Client: The antibody covers a patch on a DUF4377 domain-containing protein from Pseudomonadota, where strands, loops and a helix meet. Both sequences follow, and residues are numbered sequentially along each chain.
Target: MRKIIFTAAMLLALTACKDGTDSRLMDAAKHTDFIGDPSSVQFRNVADGAPGVICGEVKYQTADGRWVEWAPFILQTRALELRDRYSDSPVDELNEKLCNP
Starting antibody, heavy then light variable domain: VH: EVKLVESEGGLVQPGSSMKFSCTASGFTFSNYYMAWVRQVPGKGLEWVANIRGSGSSTDYLDSLKSRFIISRDNAKNILYLQMSSLKSEDTATYYCARLYPFGTLAYWGQGTTLTVSS VL: DIVMTQSQKFMSTSVGDRVSVTCKASQNIDINVAWYQQKPGQSPKALIYSSFIKASGVPDRFTGSGSGTDFTLTINNVQSEDLAYFCQQNYDDPYTFGGGTKLEIK

The two are predicted to dock like this:
Amino acid sequence: MRKIIFTAAMLLALTACKDGTDSRLMDAAKHTDFIGDPSSVQFRNVADGAPGVICGEVKYQTADGRWVEWAPFILQTRALELRDRYSDSPVDELNEKLCNP
Amino acid sequence: EVKLVESEGGLVQPGSSMKFSCTASGFTFSNYYMAWVRQVPGKGLEWVANIRGSGSSTDYLDSLKSRFIISRDNAKNILYLQMSSLKSEDTATYYCARLYPFGTLAYWGQGTTLTVSS
Amino acid sequence: DIVMTQSQKFMSTSVGDRVSVTCKASQNIDINVAWYQQKPGQSPKALIYSSFIKASGVPDRFTGSGSGTDFTLTINNVQSEDLAYFCQQNYDDPYTFGGGTKLEIK
């Protein structure tokens, strides 16, 4: 119990940061128009960027059931922004400034 | 070229209803959140409502929820604002806007003026 | 709702000056602030988003800074067409605006 609690407390602290991030990412998937099935999402290479910014890659299913593999994303507000899909934004510059400050 | 054109404004009496439209061109309309923002003379900008690209989700300024309805027709590339039970404080210039990444309003229409007066 | 406060409604300045327009959020919004410029008779124009990122085509004399609750738009080399500036939070719905700051050019 004591060693397990200490190890669990360390894991829970890491898991709590991870859980908080996981909860925010799942909420963001629900707020992201191009994600057809928020329950389908998978994340990898998730890291913090600028204050309040999360970056990584997302795998998801569109509304018509097509899979998109490991698209780069930026999460700053409440919805995911895909770093390589936003035609009206300099997404590469956003990635440098927001994800690699 | 992104272009947003609001329908003609007007003068109406308190209690009336009115509907604005905004015709969009130069982008894939259904991919973007759209918003209505109004500017009250002498007071500045006030966010009215926004709507998801699919139309499936809407958000409103709390004080307007019961009287204003935002909607869109993605087949026609038109954004709408239905306003009912109009009051004198609804007098403003109304702007159609497209959201930029992270909720910024980068593209604005020219604005259309509603005057509510007895 | 998140309140955005621009405490200075008017600022007197001269062409060529450096001015700082401030905005305070009623809660932590991280970097989720945008700045807009409005000239007389025109629609607002986005200048800054994500607190510090210039919008496309915006001159280098405009810079943004801050995180949390306190935000600043710095305008170097003020020009005769620099008139009104608004902040906006885009952290949570409804995406509220500050009351605006008007520059009076001497």
What does it touch?

Consultant: The heavy chain reaches target Asp33, Glu81 and Asp88, and its Phe102 sits on Ile74, Gln76, Thr77, Glu81 and Leu98. The light chain covers target Pro51, Gly52 and Val53, then Gln76, Arg78 and the helix residues Leu94, Lys97 and Leu98. These contacts come from computed models, and every effect on binding discussed here is a computational prediction scored from such models, not a laboratory measurement.

Client: The first step combines heavy Phe102 to Ser with light Phe52 to Val. How does it fare?

Consultant: It ranks far lower, so the baseline stays. Heavy Phe102 starts out against the target residues just listed, while light Phe52 packs against target Lys97. With both replacements, the model finds no reliable placement. Serine is small and polar, so losing the aromatic bulk at 102 is a likely factor, but the pair can't be separated.

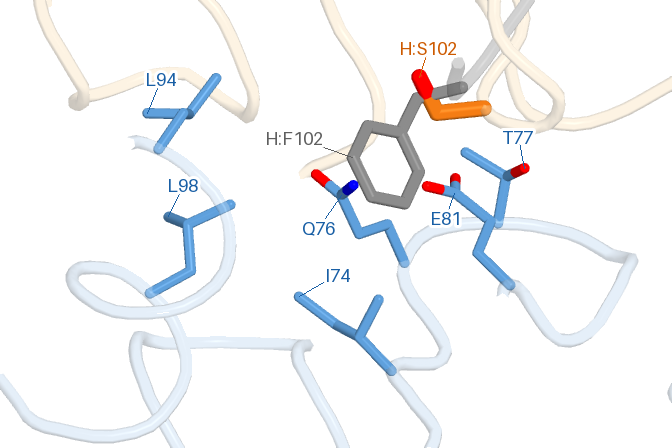
Heavy Phe102 to Ser, old side chain gray and new one orange, with target Ile74, Gln76, Thr77, Glu81, Leu94 and Leu98 in blue. Throughout, dashed lines are the polar contacts of just the one model drawn; a bond that most other predictions lack is treated as absent in the text.

Client: Next, heavy Tyr33 to Trp together with heavy Pro101 to Ile?

Consultant: This step is predicted to be advantageous, and both replacements enter the baseline. Heavy Pro101 touches only target Glu81; Ile101 adds Tyr86, Pro90 and Leu94. Position 33 makes only light contact either way, moving from target His31 and Asp33 to Asp33 and Arg85. A larger greasy side chain plausibly suits the nonpolar neighbors of 101, though the gain belongs to the pair.

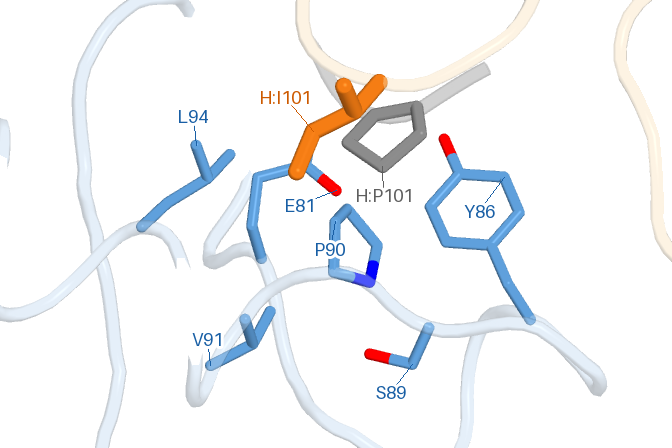
Heavy Pro101 to Ile, near target Glu81, Tyr86, Ser89, Pro90, Val91 and Leu94.

Client: What about heavy Tyr32 to Lys with light Asn90 to Tyr?

Consultant: Predicted affinity is far lower, and the baseline is unchanged. Heavy Tyr32 packs against target Tyr86, whereas light Asn90 only grazes target Thr77. The double variant has no dependable modelled pose. Lysine gives up the aromatic ring facing Tyr86, which may matter, but light Tyr90 could share the blame.

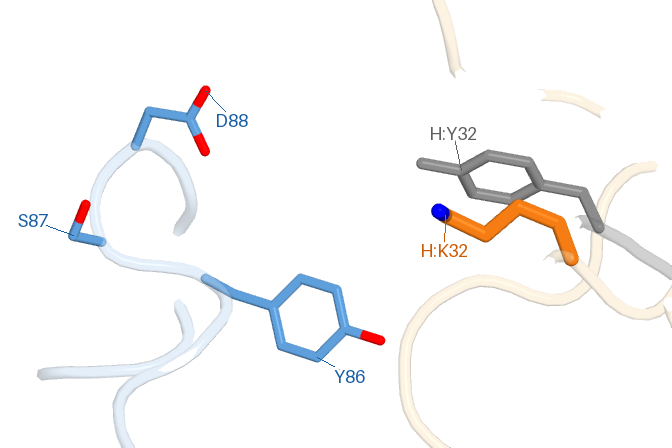
Heavy Tyr32 to Lys, with target Tyr86, Ser87 and Asp88.

Client: And heavy Ile101 to His, alone?

Consultant: It is computed to be strongly unfavorable, so Ile101 stays. Isoleucine lies against target Glu81, Tyr86, Pro90 and Leu94; with histidine, the predicted interface is no longer trustworthy. Histidine is aromatic but more polar, probably a poor trade beside leucine and proline.

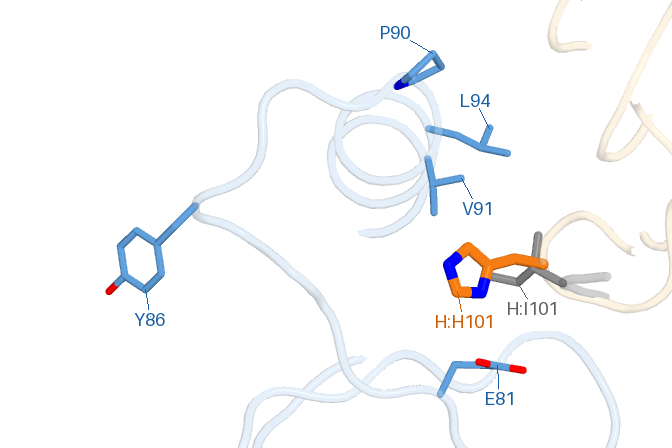
Heavy Ile101 to His, with target Glu81, Tyr86, Pro90, Val91 and Leu94.

Client: Turning to the light chain, what does Ile31 to Asn do?

Consultant: It is predicted to be severely damaging, and the baseline holds. Light Ile31 packs against target Pro51, Val53 and Gln76, and the asparagine version can't be placed dependably. A polar amide likely fits the nonpolar Pro51 and Val53 less well.

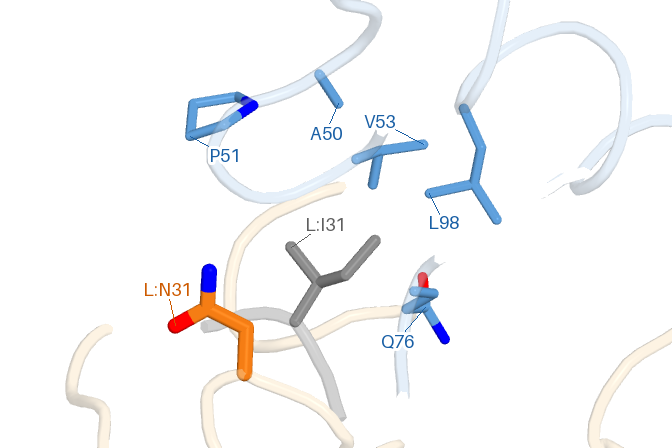
Light Ile31 to Asn, with target Ala50, Pro51, Val53, Gln76 and Leu98.

Client: Back at heavy 101, how does Ile101 to Val compare?

Consultant: It is predicted to be tolerated, ranking about level, and the baseline keeps isoleucine. Valine still packs against target Glu81, Tyr86 and Leu94 but loses Pro90. It is slightly smaller and likewise nonpolar, which may be why so little changes.

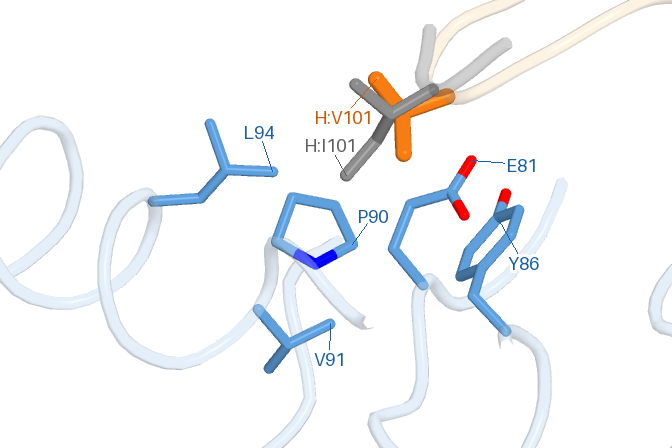
Heavy Ile101 to Val, with target Glu81, Tyr86, Pro90, Val91 and Leu94.

Client: Light Asp30 to Leu?

Consultant: This replacement ranks far lower and is not kept. Light Asp30 packs against target Pro51 and Gly52; Leu30 only brushes target Arg24, Gly52 and Gln76, and the whole modelled pose shifts. Heavy Arg52 ends up near target Arg85, where two positive charges should repel. That repulsion and the lost hold on Pro51 are plausible contributors.

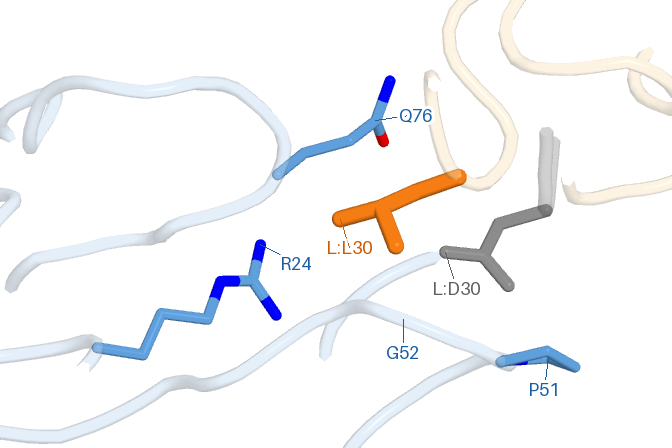
Light Asp30 to Leu, with target Arg24, Pro51, Gly52 and Gln76.

Client: Then heavy Tyr100 to Ile, paired with light Asn90 to His?

Consultant: The pair is computed to be highly unfavorable, and the baseline stands. Heavy Tyr100 packs against target Tyr86 and Pro90, and its side chain hydrogen-bonds to the backbone of Asp88. Light Asn90 again has only slight contact with Thr77. No credible pose emerges for the variant. Isoleucine's side chain cannot form a hydrogen bond, a likely cost, although the effect of light His90 remains unresolved.

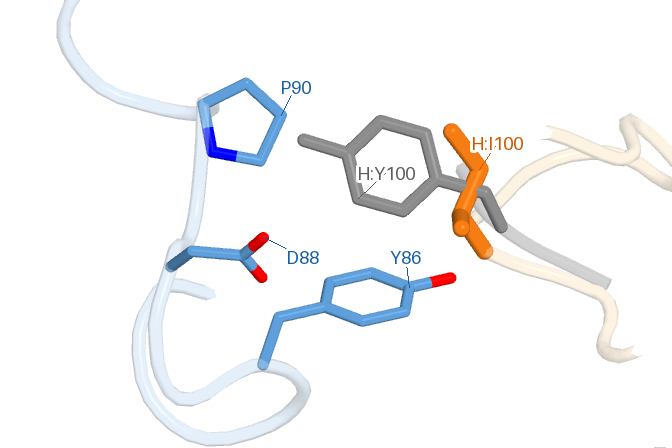
Heavy Tyr100 to Ile, laid onto the earlier design's pose, with target Tyr86, Asp88 and Pro90.

Client: What follows from light Asn32 to Thr?

Consultant: Predicted affinity is higher, and Thr32 joins the baseline. The local contacts don't explain it: light Asn32 hydrogen-bonds to target Gln76, while Thr32 merely grazes Gln76 and Thr77. Elsewhere, heavy Arg52 gains a hydrogen bond to the backbone of target Lys30 and packs against His31, but heavy Phe102 loses Thr77. The cause stays open.

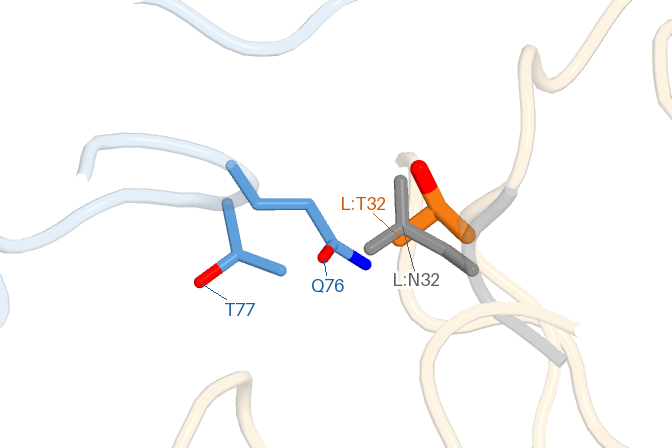
Light Asn32 to Thr, with target Gln76 and Thr77.

Client: And light Ser50 to Gln?

Consultant: It falls far below the baseline, which keeps serine. Light Ser50 hydrogen-bonds to target Gln76. Glutamine is also polar, yet the model cannot settle on a position for the variant. Its greater size may be the problem.

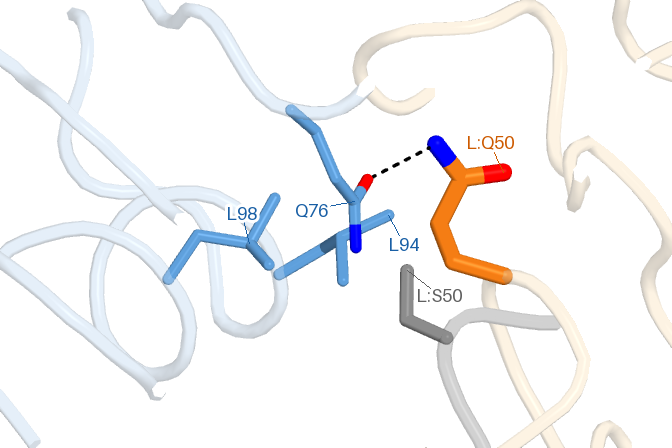
Light Ser50 to Gln, with target Gln76, Leu94 and Leu98.

Client: How does heavy Phe102 to Gln, alongside light Phe52 to Trp, rank?

Consultant: The step is predicted to be severely damaging, so both phenylalanines remain. Heavy Phe102 now packs against target Ile74, Gln76, Glu81, Leu94 and Leu98, and its backbone hydrogen-bonds to Glu81. Light Phe52 touches Leu98. The variant gives no reliable interface. Glutamine lacks the nonpolar ring that suits these neighbors, a probable factor, but light Trp52 may contribute too.

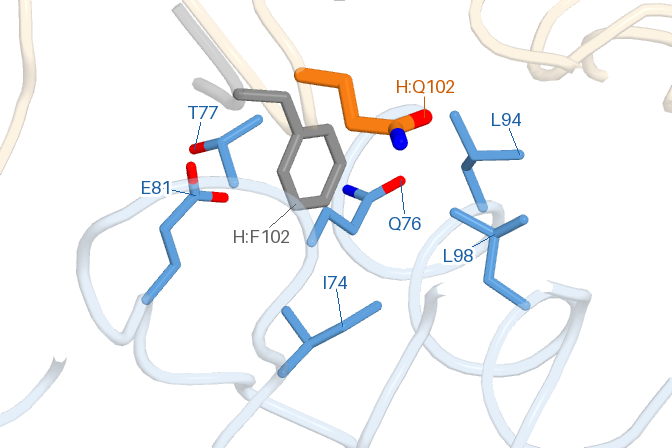
Heavy Phe102 to Gln, with target Ile74, Gln76, Thr77, Glu81, Leu94 and Leu98.

Client: Heavy Tyr32 to Arg, by itself?

Consultant: It ranks lower, though not drastically, and tyrosine stays. Arg32 forms a salt bridge with target Asp88 but gives up Tyr32's packing against Tyr86. Heavy Tyr100 loses Tyr86 as well, and the backbone hydrogen bond from heavy Phe102 to Glu81 disappears. The new charge pair apparently doesn't repay those losses.

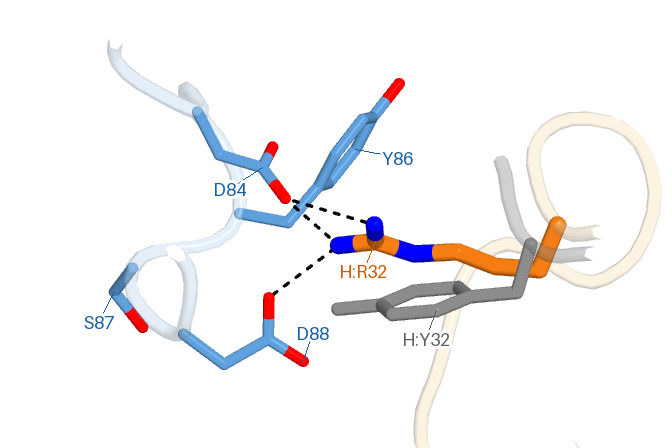
Heavy Tyr32 to Arg, with target Asp84, Tyr86, Ser87 and Asp88.

Client: How about heavy Gly53 to Pro?

Consultant: This one is predicted to be advantageous, and Pro53 becomes part of the baseline. Heavy Gly53 makes only faint contact with target Asp33, while Pro53 packs against it. Heavy Trp33 now also packs against Asp33 and hydrogen-bonds to it. Heavy Arg52 loses its contacts with target Lys30 and His31. Proline offers more side-chain surface than glycine, which may help here.

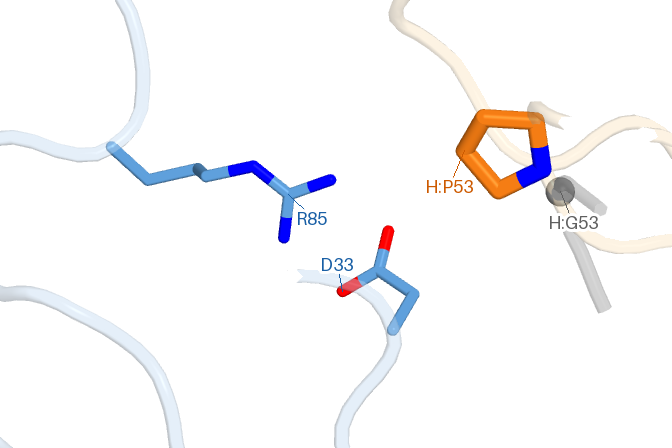
Heavy Gly53 to Pro, with target Asp33 and Arg85.

Client: Next come heavy Tyr32 to Phe and light Asp30 to Tyr together.

Consultant: They rank far lower, leaving the baseline alone. Heavy Phe32 keeps no lasting contact, although Tyr32 packs against target Tyr86. Light Tyr30 packs against target Arg24 and Gly52 but loses Pro51. The pose shifts, and heavy Trp33 lets go of Asp33 even as heavy Arg52 forms a salt bridge with it. The lost contacts fit the drop, but neither replacement can be singled out.

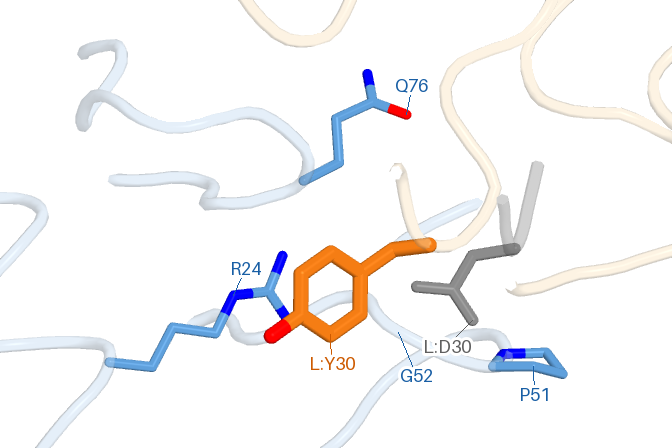
Light Asp30 to Tyr, with target Arg24, Pro51, Gly52 and Gln76.

Client: Light Tyr49 to Glu?

Consultant: It is computed to be strongly unfavorable, and Tyr49 is retained. This framework tyrosine only lightly touches target Pro90 and Leu94, but the glutamate variant has no convincing pose. A negative charge beside those nonpolar residues is a likely drawback.

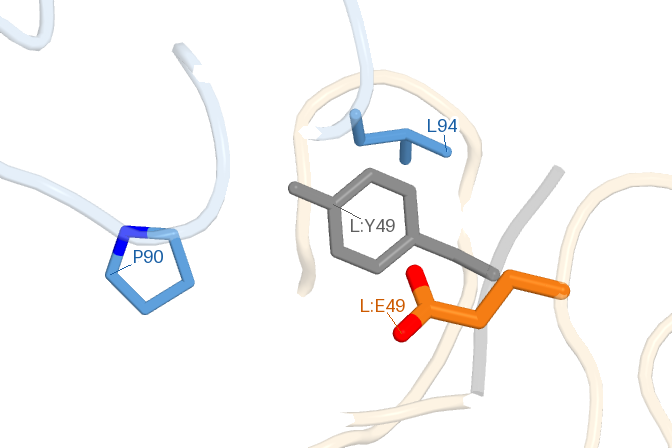
Light Tyr49 to Glu, with target Pro90 and Leu94.

Client: And light Asp93 to Leu?

Consultant: Predicted affinity is lower, so aspartate stays in the baseline. Light Asp93 sits loosely by target Arg78, and Leu93 has no stable contact there. Losing a negative charge near a positive one may weaken the site. Heavy Trp33 also loses Asp33, while heavy Arg52 gains a salt bridge to it.

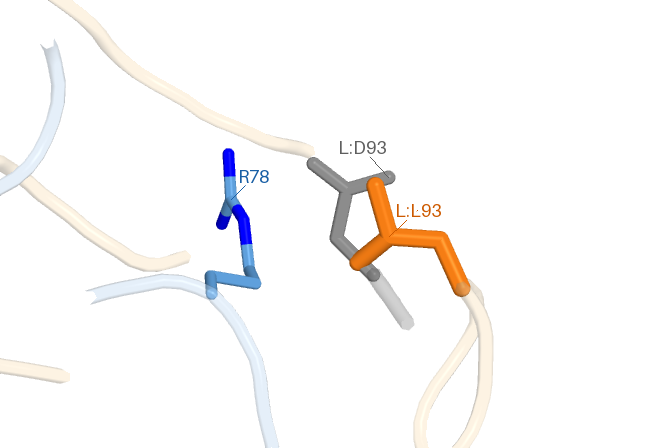
Light Asp93 to Leu, with target Arg78.

Client: Which design leads overall?

Consultant: The best is the baseline carrying heavy Tyr33 to Trp, Gly53 to Pro and Pro101 to Ile, plus light Asn32 to Thr. It is predicted to rank far above the start, with a confident modelled interface.
Best design, heavy then light variable domain: VH: EVKLVESEGGLVQPGSSMKFSCTASGFTFSNYWMAWVRQVPGKGLEWVANIRPSGSSTDYLDSLKSRFIISRDNAKNILYLQMSSLKSEDTATYYCARLYIFGTLAYWGQGTTLTVSS VL: DIVMTQSQKFMSTSVGDRVSVTCKASQNIDITVAWYQQKPGQSPKALIYSSFIKASGVPDRFTGSGSGTDFTLTINNVQSEDLAYFCQQNYDDPYTFGGGTKLEIK

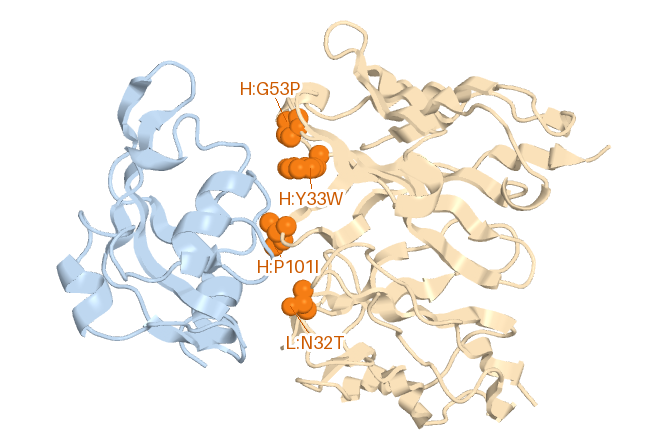
The whole final complex, target pale blue and antibody pale orange, with side chains that differ from the start as orange spheres.

Client: So what does this target want from a binder?

Consultant: The predictions favor a nonpolar core framed by selective polar contacts. At heavy 101, facing target Tyr86 and Leu94, isoleucine and valine do about equally well, and histidine does badly. Light 31 favors isoleucine over asparagine against Pro51 and Val53. Heavy 102 appears to need phenylalanine near Ile74 and Leu98, though both polar replacements there came with changes at light 52.

Around that core, heavy Tyr32 outranks arginine; lysine and phenylalanine also fare poorly, but only in pairs. Heavy Tyr100 looks worth keeping for Tyr86 and Asp88, with the same caution. Heavy Pro53 is favored beside Asp33, while Trp33 is supported only jointly with Ile101.

On the light chain, the predictions favor Asp30 near Pro51, compact Ser50 by Gln76, Tyr49 near Leu94 and Asp93 near Arg78. Thr32 is preferred over asparagine for reasons the contacts leave unclear. What to avoid is polarity or charge in the nonpolar core, extra bulk at light 50, and assuming that a new salt bridge makes up for lost packing.